# Substitutions in a minibinder against a Maritimibacter DUF1330 protein

The target is a DUF1330 domain-containing protein from Maritimibacter.

Target sequence: MGYEIEMRLWVRPGEDAGFQDYGSRTVAIMARHGARLLDVARPDAVNGPQEILRLRFPSQEAFGAYREDPALAALSDLRARVVKKTEVTA

Starting binder sequence: MYSKEEVERKVRAAIRAINERIKRGEKITFEVLEEIFEDAGLDFAEIKDEDLREFAFEIMYEYFKKNFDPKKGYNLLRMFRLYFAIEKAKNQ

Here is the predicted structure of the unmutated complex.
Amino acid sequence: MGYEIEMRLWVRPGEDAGFQDYGSRTVAIMARHGARLLDVARPDAVNGPQEILRLRFPSQEAFGAYREDPALAALSDLRARVVKKTEVTA
Amino acid sequence: MYSKEEVERKVRAAIRAINERIKRGEKITFEVLEEIFEDAGLDFAEIKDEDLREFAFEIMYEYFKKNFDPKKGYNLLRMFRLYFAIEKAKNQ
Repeated sequence: MGYEIEMRLWVRPGEDAGFQDYGSRTVAIMARHGARLLDVARPDAVNGPQEILRLRFPSQEAFGAYREDPALAALSDLRARVVKKTEVTA
Repeated sequence: MYSKEEVERKVRAAIRAINERIKRGEKITFEVLEEIFEDAGLDFAEIKDEDLREFAFEIMYEYFKKNFDPKKGYNLLRMFRLYFAIEKAKNQ
């Protein structure tokens, strides 16, 4: 068993390359907290998210530790430039 | 320890396995990728040489970039990029 989450990400216009870099950096941080990627989708809906990630953390505590990781906070400027909106559901 | 020749053979075997599943209409999930790499004896986290790890990624990524329609293969290339970012992080 584990803690499964879905992340829906809206990407700012013209920032796809930076967003891919942001994604690589964040999944590397998630992996240090034991996360496994389950799936990635790139929907083509006009007003929907540009990417949906499904992940499994070993526990809710591991997800919490990821959220508080200083390495993630260090990406805040990059995140602000490339990500329009994030929705997380568990 | 992996040699360059051994890595290339294992990566190309993994590529063949991925292609066979795609030809059968199977969805390539991260679980499927892990199974294929394990069966090929390819553990990217255990490849300590950064240049050799990059070489392995480039063979696979360039193959699918050249041989698949970008619109149909887009999620697959995205999956490879994210998968390799995770595997690189296990080395650290």

Every structure and binding outcome described here is a computational prediction, not a measurement.

## Step 1: F55H

F55H is predicted to be helpful. Neither phenylalanine nor histidine at this position in the binder's helix 3 keeps steady contact with the target. Elsewhere, binder Tyr74 loses a hydrogen bond to target Gln20, so the contacts do not explain the gain. This variant replaces the starting design as the reference, the best design so far, on which each new step builds and against which it is judged.

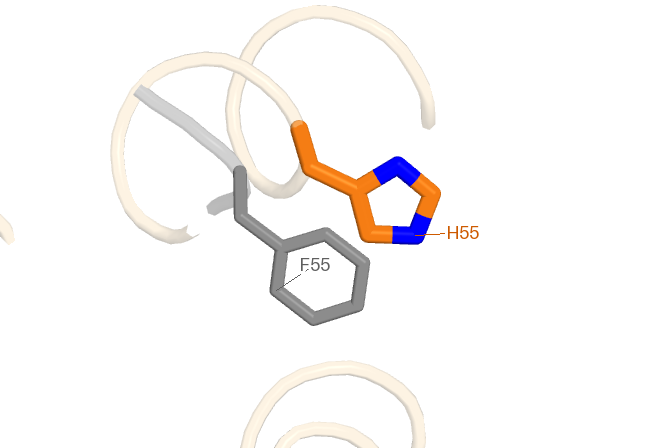
F55H, with the old side chain in gray and the new in orange; target residues, blue in close-ups, are too distant to appear here. Only one of the repeated predictions is pictured each time, with dashes for its possible hydrogen bonds; the text counts only contacts that most of the models share.

## Step 2: A85V

With A85V, predicted binding is greatly reduced. Ala85, in the binder's helix 4, rests against target Ser24. Valine also reaches target Ala28, but binder Arg78 and Arg81 lose their contacts with target Gln20. The branched side chain may prop the helix away from a surface that alanine fits closely. The reference keeps Ala85.

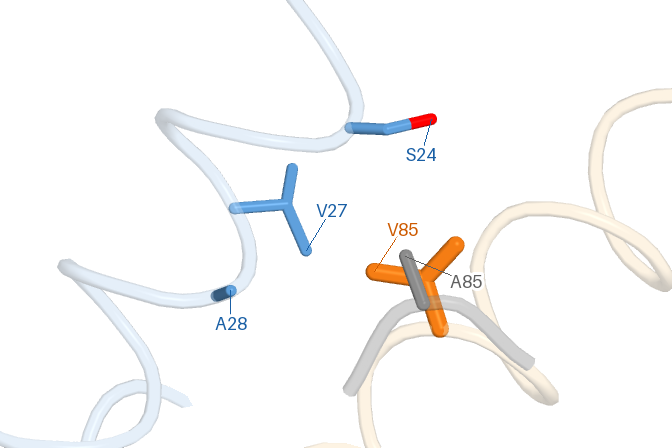
A85V beside target Ser24, Val27 and Ala28.

## Step 3: R78S

R78S is predicted to be harmful. Binder Arg78, also in helix 4, lies against target Gln20 and Val40 and forms a salt bridge with target Glu51. Serine only grazes this site, and binder Tyr74 stops packing against target Arg42. The likely cost is losing both arginine's reach and its charge, and the substitution is dropped.

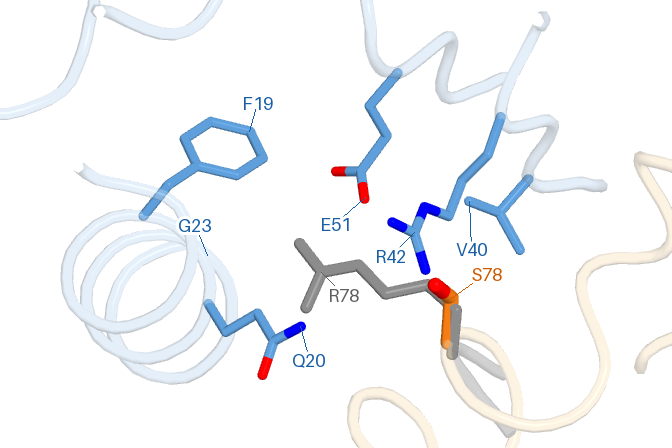
R78S with target Gln20, Val40, Arg42 and Glu51.

## Step 4: Y74W+R78Q+A85S

Predicted binding is sharply reduced by Y74W+R78Q+A85S. In the reference, these binder positions supply a hydrogen bond to target Arg42, the salt bridge to target Glu51 and packing against target Ser24, respectively. The variant cannot be placed reliably on the target, so its contacts are unknown. Losing Arg78 plausibly contributes, but the effects cannot be separated. None of these substitutions is kept.

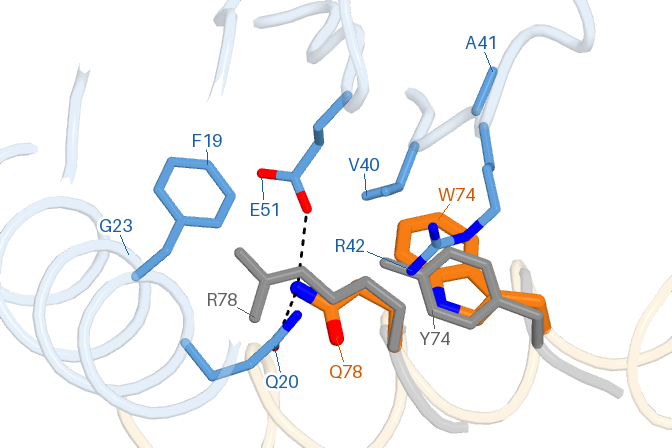
Y74W+R78Q near target Gln20, Val40, Arg42 and Glu51.

## Step 5: I22V+L82Y+A89G

I22V+L82Y+A89G is predicted to be very harmful. Binder Leu82, in helix 4, touches target Val27 and Leu37; tyrosine covers more surface and hydrogen-bonds to target Glu51. Binder position 22 has no lasting target contact, and position 89 stays marginal.

Meanwhile, binder Arg78 loses its packing with target Val40, and binder Arg81 its hydrogen bond to target Gln20. Glycine could loosen helix 4, or valine could alter the binder's internal packing, but this step isolates no cause. The reference stands.

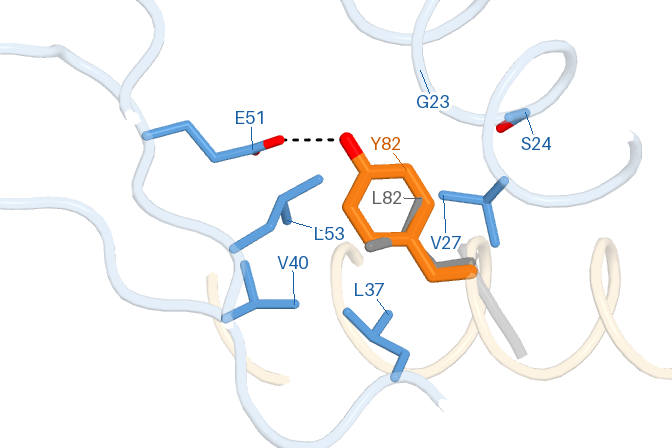
L82Y among target Val27, Leu37, Val40, Glu51 and Leu53.

## Step 6: Y74F

Y74F leaves predicted binding essentially unchanged. Binder Tyr74, in helix 4, leans on target Arg42 and hydrogen-bonds to it, whereas phenylalanine, lacking the hydroxyl, holds no steady contact. These interactions apparently add little, perhaps because water can satisfy the same polar groups. Without a gain, the reference retains tyrosine.

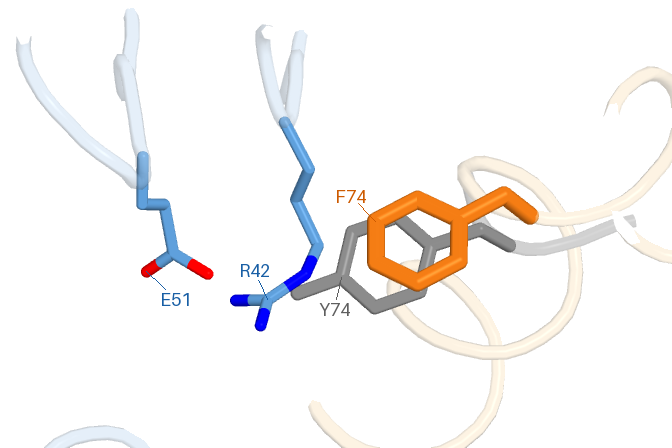
Y74F with target Arg42 and Glu51.

## Step 7: L82Y

On its own, L82Y is predicted to be harmless. Tyrosine preserves leucine's contacts with target Val27 and Leu37, extends to Gly23, Ser24, Glu51 and Leu53, and hydrogen-bonds to Glu51. Binder Asn75 also picks up target Ala41. The cost of burying polar groups may offset these additions, and the substitution is not adopted here. The loss in step 5 therefore seems to require at least one of its other substitutions.

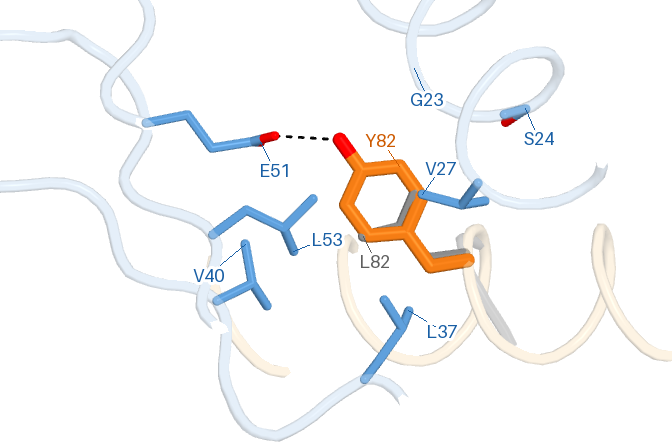
L82Y with target Gly23, Ser24, Val27, Leu37, Glu51 and Leu53.

## Step 8: K71Q

After K71Q, predicted binding is about the same. Binder Lys71, in helix 4, has no consistent partner in the reference, and glutamine merely brushes target Arg42. This fits a peripheral position where charge matters little. Lys71 stays.

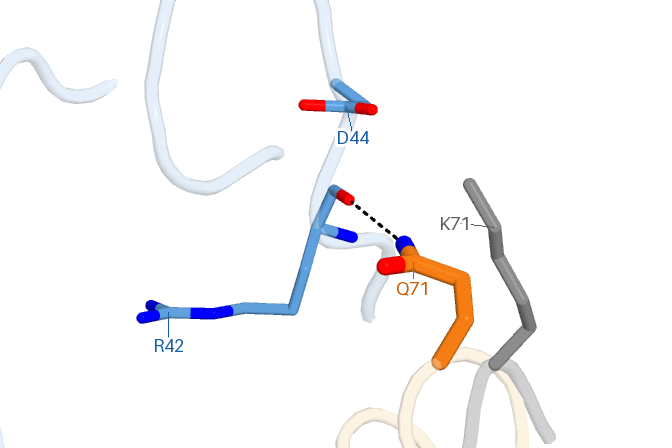
K71Q near target Arg42 and Asp44.

## Step 9: R78W

R78W is predicted to be strongly harmful. Tryptophan retains arginine's packing with target Gln20 and Val40 and adds Gly23 and Arg42, but replaces the Glu51 salt bridge with packing and a hydrogen bond. Binder Phe30 also loses target Leu38. A broad, neutral ring seems a poor replacement for a flexible, charged side chain, even though it touches more of the target. Arg78 is retained.

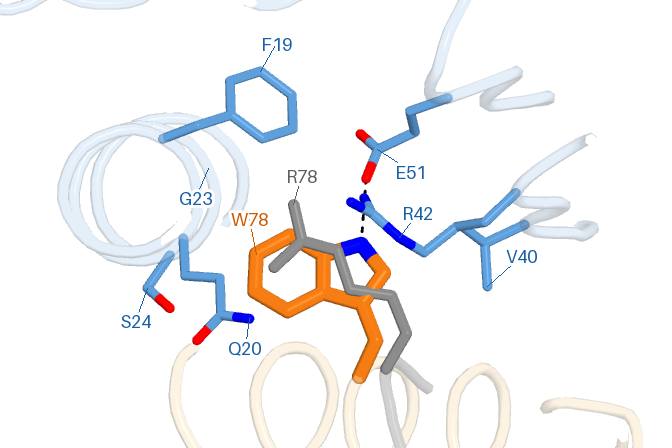
R78W among target Gln20, Gly23, Val40, Arg42 and Glu51.

## Step 10: E34L+Y74L+R78P

With E34L+Y74L+R78P, predicted binding is greatly reduced. The substitutions remove the charges that pair binder Glu34 with target Arg36 and binder Arg78 with target Glu51, along with the tyrosine beside target Arg42. No dependable bound arrangement emerges. Proline, which lacks a backbone NH, may also disrupt helix 4, although no single substitution can be blamed. The set is discarded.

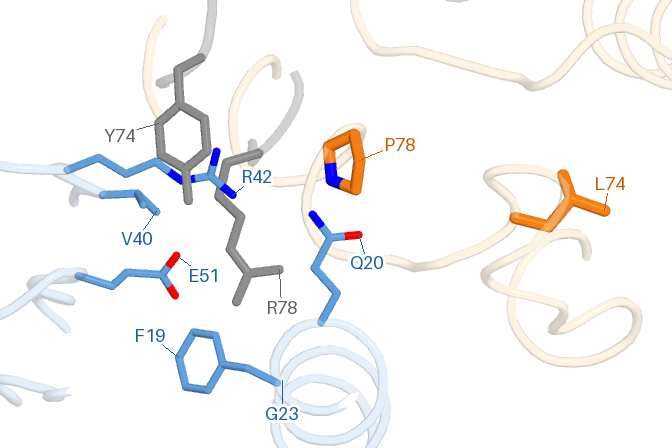
Y74L+R78P near target Gln20, Val40, Arg42 and Glu51.

## Step 11: F30V

F30V reduces predicted binding. Phe30, in the binder's helix 2, spreads along the target strand from Leu37 to Val40, while valine reaches only Leu37 and Leu38. Binder Arg78 gains a hydrogen bond to the backbone of target Gln20, and binder Leu82 meets target Gly23, but these apparently cannot make up for the ring's coverage. The reference keeps Phe30.

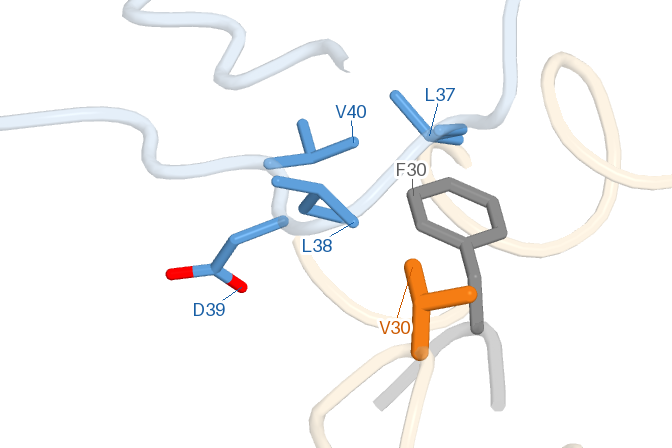
F30V against target Leu37, Leu38, Asp39 and Val40.

## Step 12: R78M

R78M is predicted to be severely harmful. Methionine is long and flexible like arginine, but cannot form the salt bridge with target Glu51, and the binder's placement becomes uncertain. Serine, tryptophan and methionine differ widely in size, yet all are uncharged and all fare worse, suggesting that positive charge matters here. Arg78 remains.

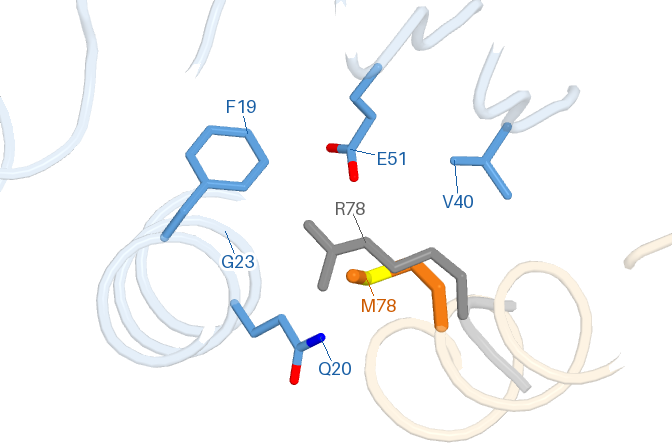
R78M with target Gln20, Val40 and Glu51.

## Step 13: F30A

Predicted binding is much reduced by F30A. Of the target strand that phenylalanine covers, alanine touches only Leu38, although binder Met79 gains contacts with target Leu37 and Asp39. The decline from phenylalanine through valine to alanine suggests that this position needs hydrophobic bulk. The substitution is set aside.

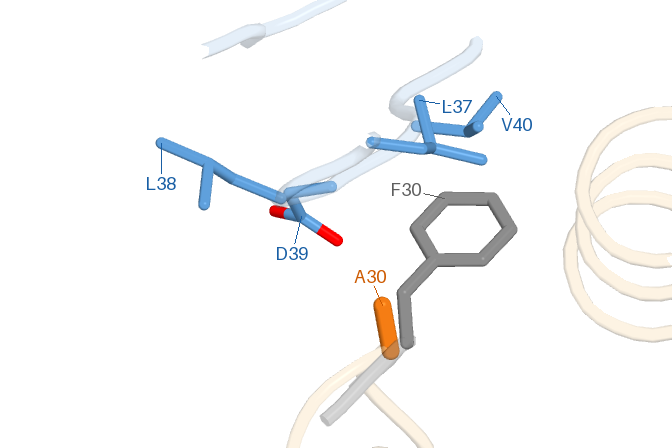
F30A beside target Leu37, Leu38, Asp39 and Val40.

## Step 14: R53F+Y74E+L82Y

R53F+Y74E+L82Y is predicted to be helpful. Binder Tyr82 again covers more surface than leucine and hydrogen-bonds to target Glu51. Binder position 53, in helix 3, has no steady target contact before or after, and Glu74 gives up tyrosine's hold on target Arg42. Binder Arg78 gains a salt bridge to target Asp16 and a hydrogen bond to target Gln20.

Since L82Y alone makes little difference, the gain probably depends on at least one of its companions, possibly through a better-seated Arg78. All three enter the new reference.

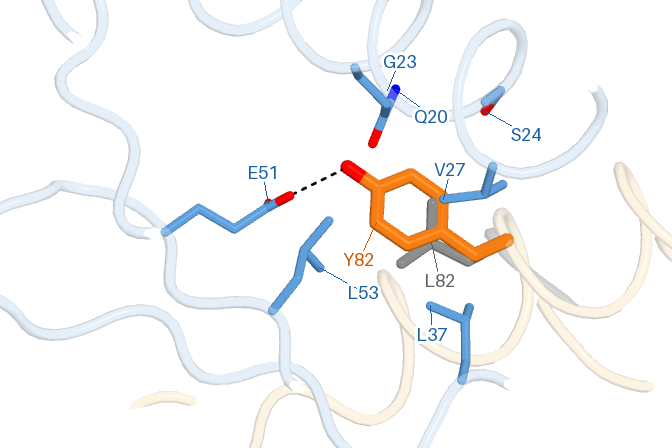
L82Y amid target Gln20, Val27, Leu37, Glu51 and Leu53.

## Step 15: I86W

With I86W, predicted binding is improved. Ile86, in the binder's helix 4, contacts target Val27, Ala31 and Leu37. Tryptophan keeps the first two, trades Leu37 for Arg36 and hydrogen-bonds to the backbone of target Ala35. Its indole probably suits this site by combining a broad nonpolar face with an NH donor.

Binder Phe30 gives up target Leu38, Asp39 and Val40 and gains Val27, while binder Lys27 and Thr29 settle against target Asp39 and Leu38, respectively. This variant becomes the reference.

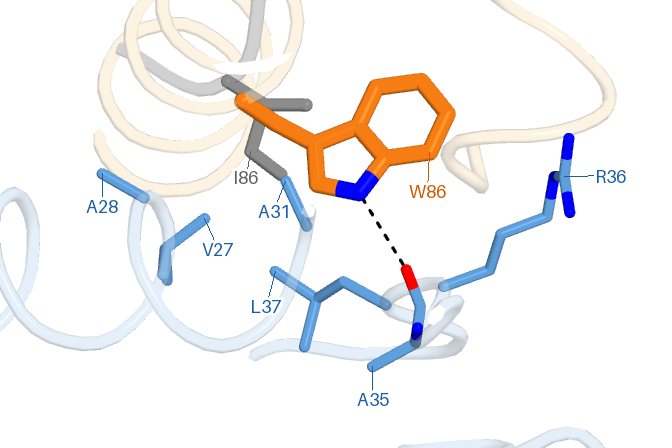
I86W with target Val27, Ala31, Ala35, Arg36 and Leu37.

## Step 16: F37A+Y83F+A89G

F37A+Y83F+A89G is predicted to be harmless, with no clear gain. Binder positions 37 and 83 lack steady target contacts in either form. Binder Ala89 rests on target Ala28, which glycine only skims, so that contact appears dispensable here. This casts some suspicion on I22V in step 5, although the surrounding sequences differ. The reference is unchanged.

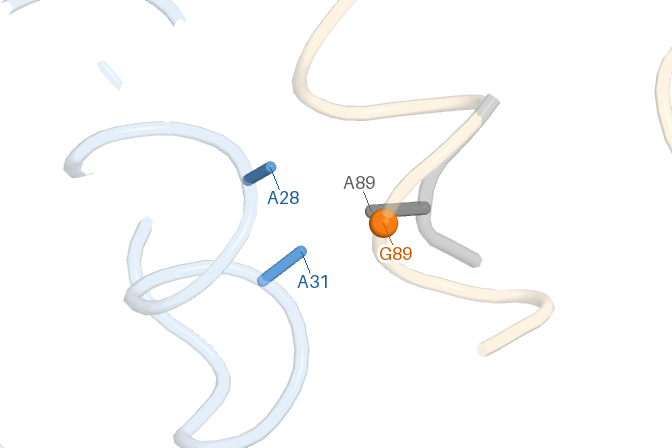
A89G beside target Ala28 and Ala31.

## Step 17: N75L

N75L is predicted to be harmful. Binder Asn75, in helix 4, sits against target Val40 and Ala41 and hydrogen-bonds to the backbone of target Arg42. Leucine touches all three, but its side chain cannot make that bond, which probably explains part of the loss. Binder Phe30 also returns to its earlier strand contacts, and binder Lys27 and Thr29 lose their new packing. Asn75 is kept.

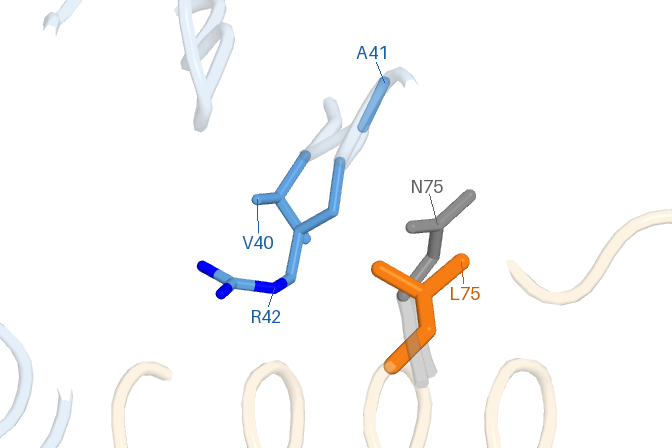
N75L with target Val40, Ala41 and Arg42.

## The final design and what the target wants

The best design is the reference from step 15, carrying R53F+F55H+Y74E+L82Y+I86W. Its predicted binding is greatly improved over the start, and its interface is modelled with confidence.

Final binder sequence: MYSKEEVERKVRAAIRAINERIKRGEKITFEVLEEIFEDAGLDFAEIKDEDLFEHAFEIMYEYFKKNFDPKKGENLLRMFRYYFAWEKAKNQ

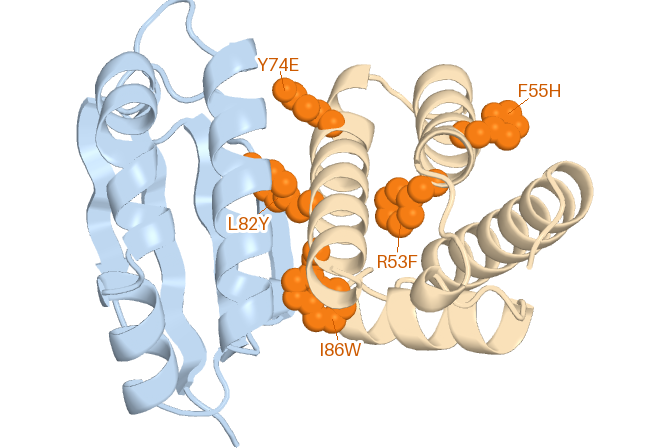
The final complex, with the target in pale blue, the binder in pale orange and side chains that differ from the start as orange spheres.

The predictions favor an interface carried by the binder's helix 4, supported by helix 2. They prefer arginine at position 78 to pair with target Glu51, asparagine at 75 to bond with the backbone of target Arg42, and tryptophan at 86 to cover target Val27 and Ala31 and bond with the Ala35 backbone. Position 30 does best with a large hydrophobic ring near target Leu37, and position 85 with a small alanine against target Ser24.

Binder position 82 accepts leucine or tyrosine. Positions 71 and 74 appear tolerant, although the final model shows salt bridges from Lys71 to target Asp44 and from Glu74 to target Arg42, neither seen in the earlier steps. His55 is favored for reasons the contacts leave open, while Phe53, Glu74 and Tyr82 show a benefit only as a group.

The predictions argue against neutralizing binder Arg78, shrinking Phe30, putting valine at 85 or making Asn75 nonpolar, even when the replacement touches more of the target.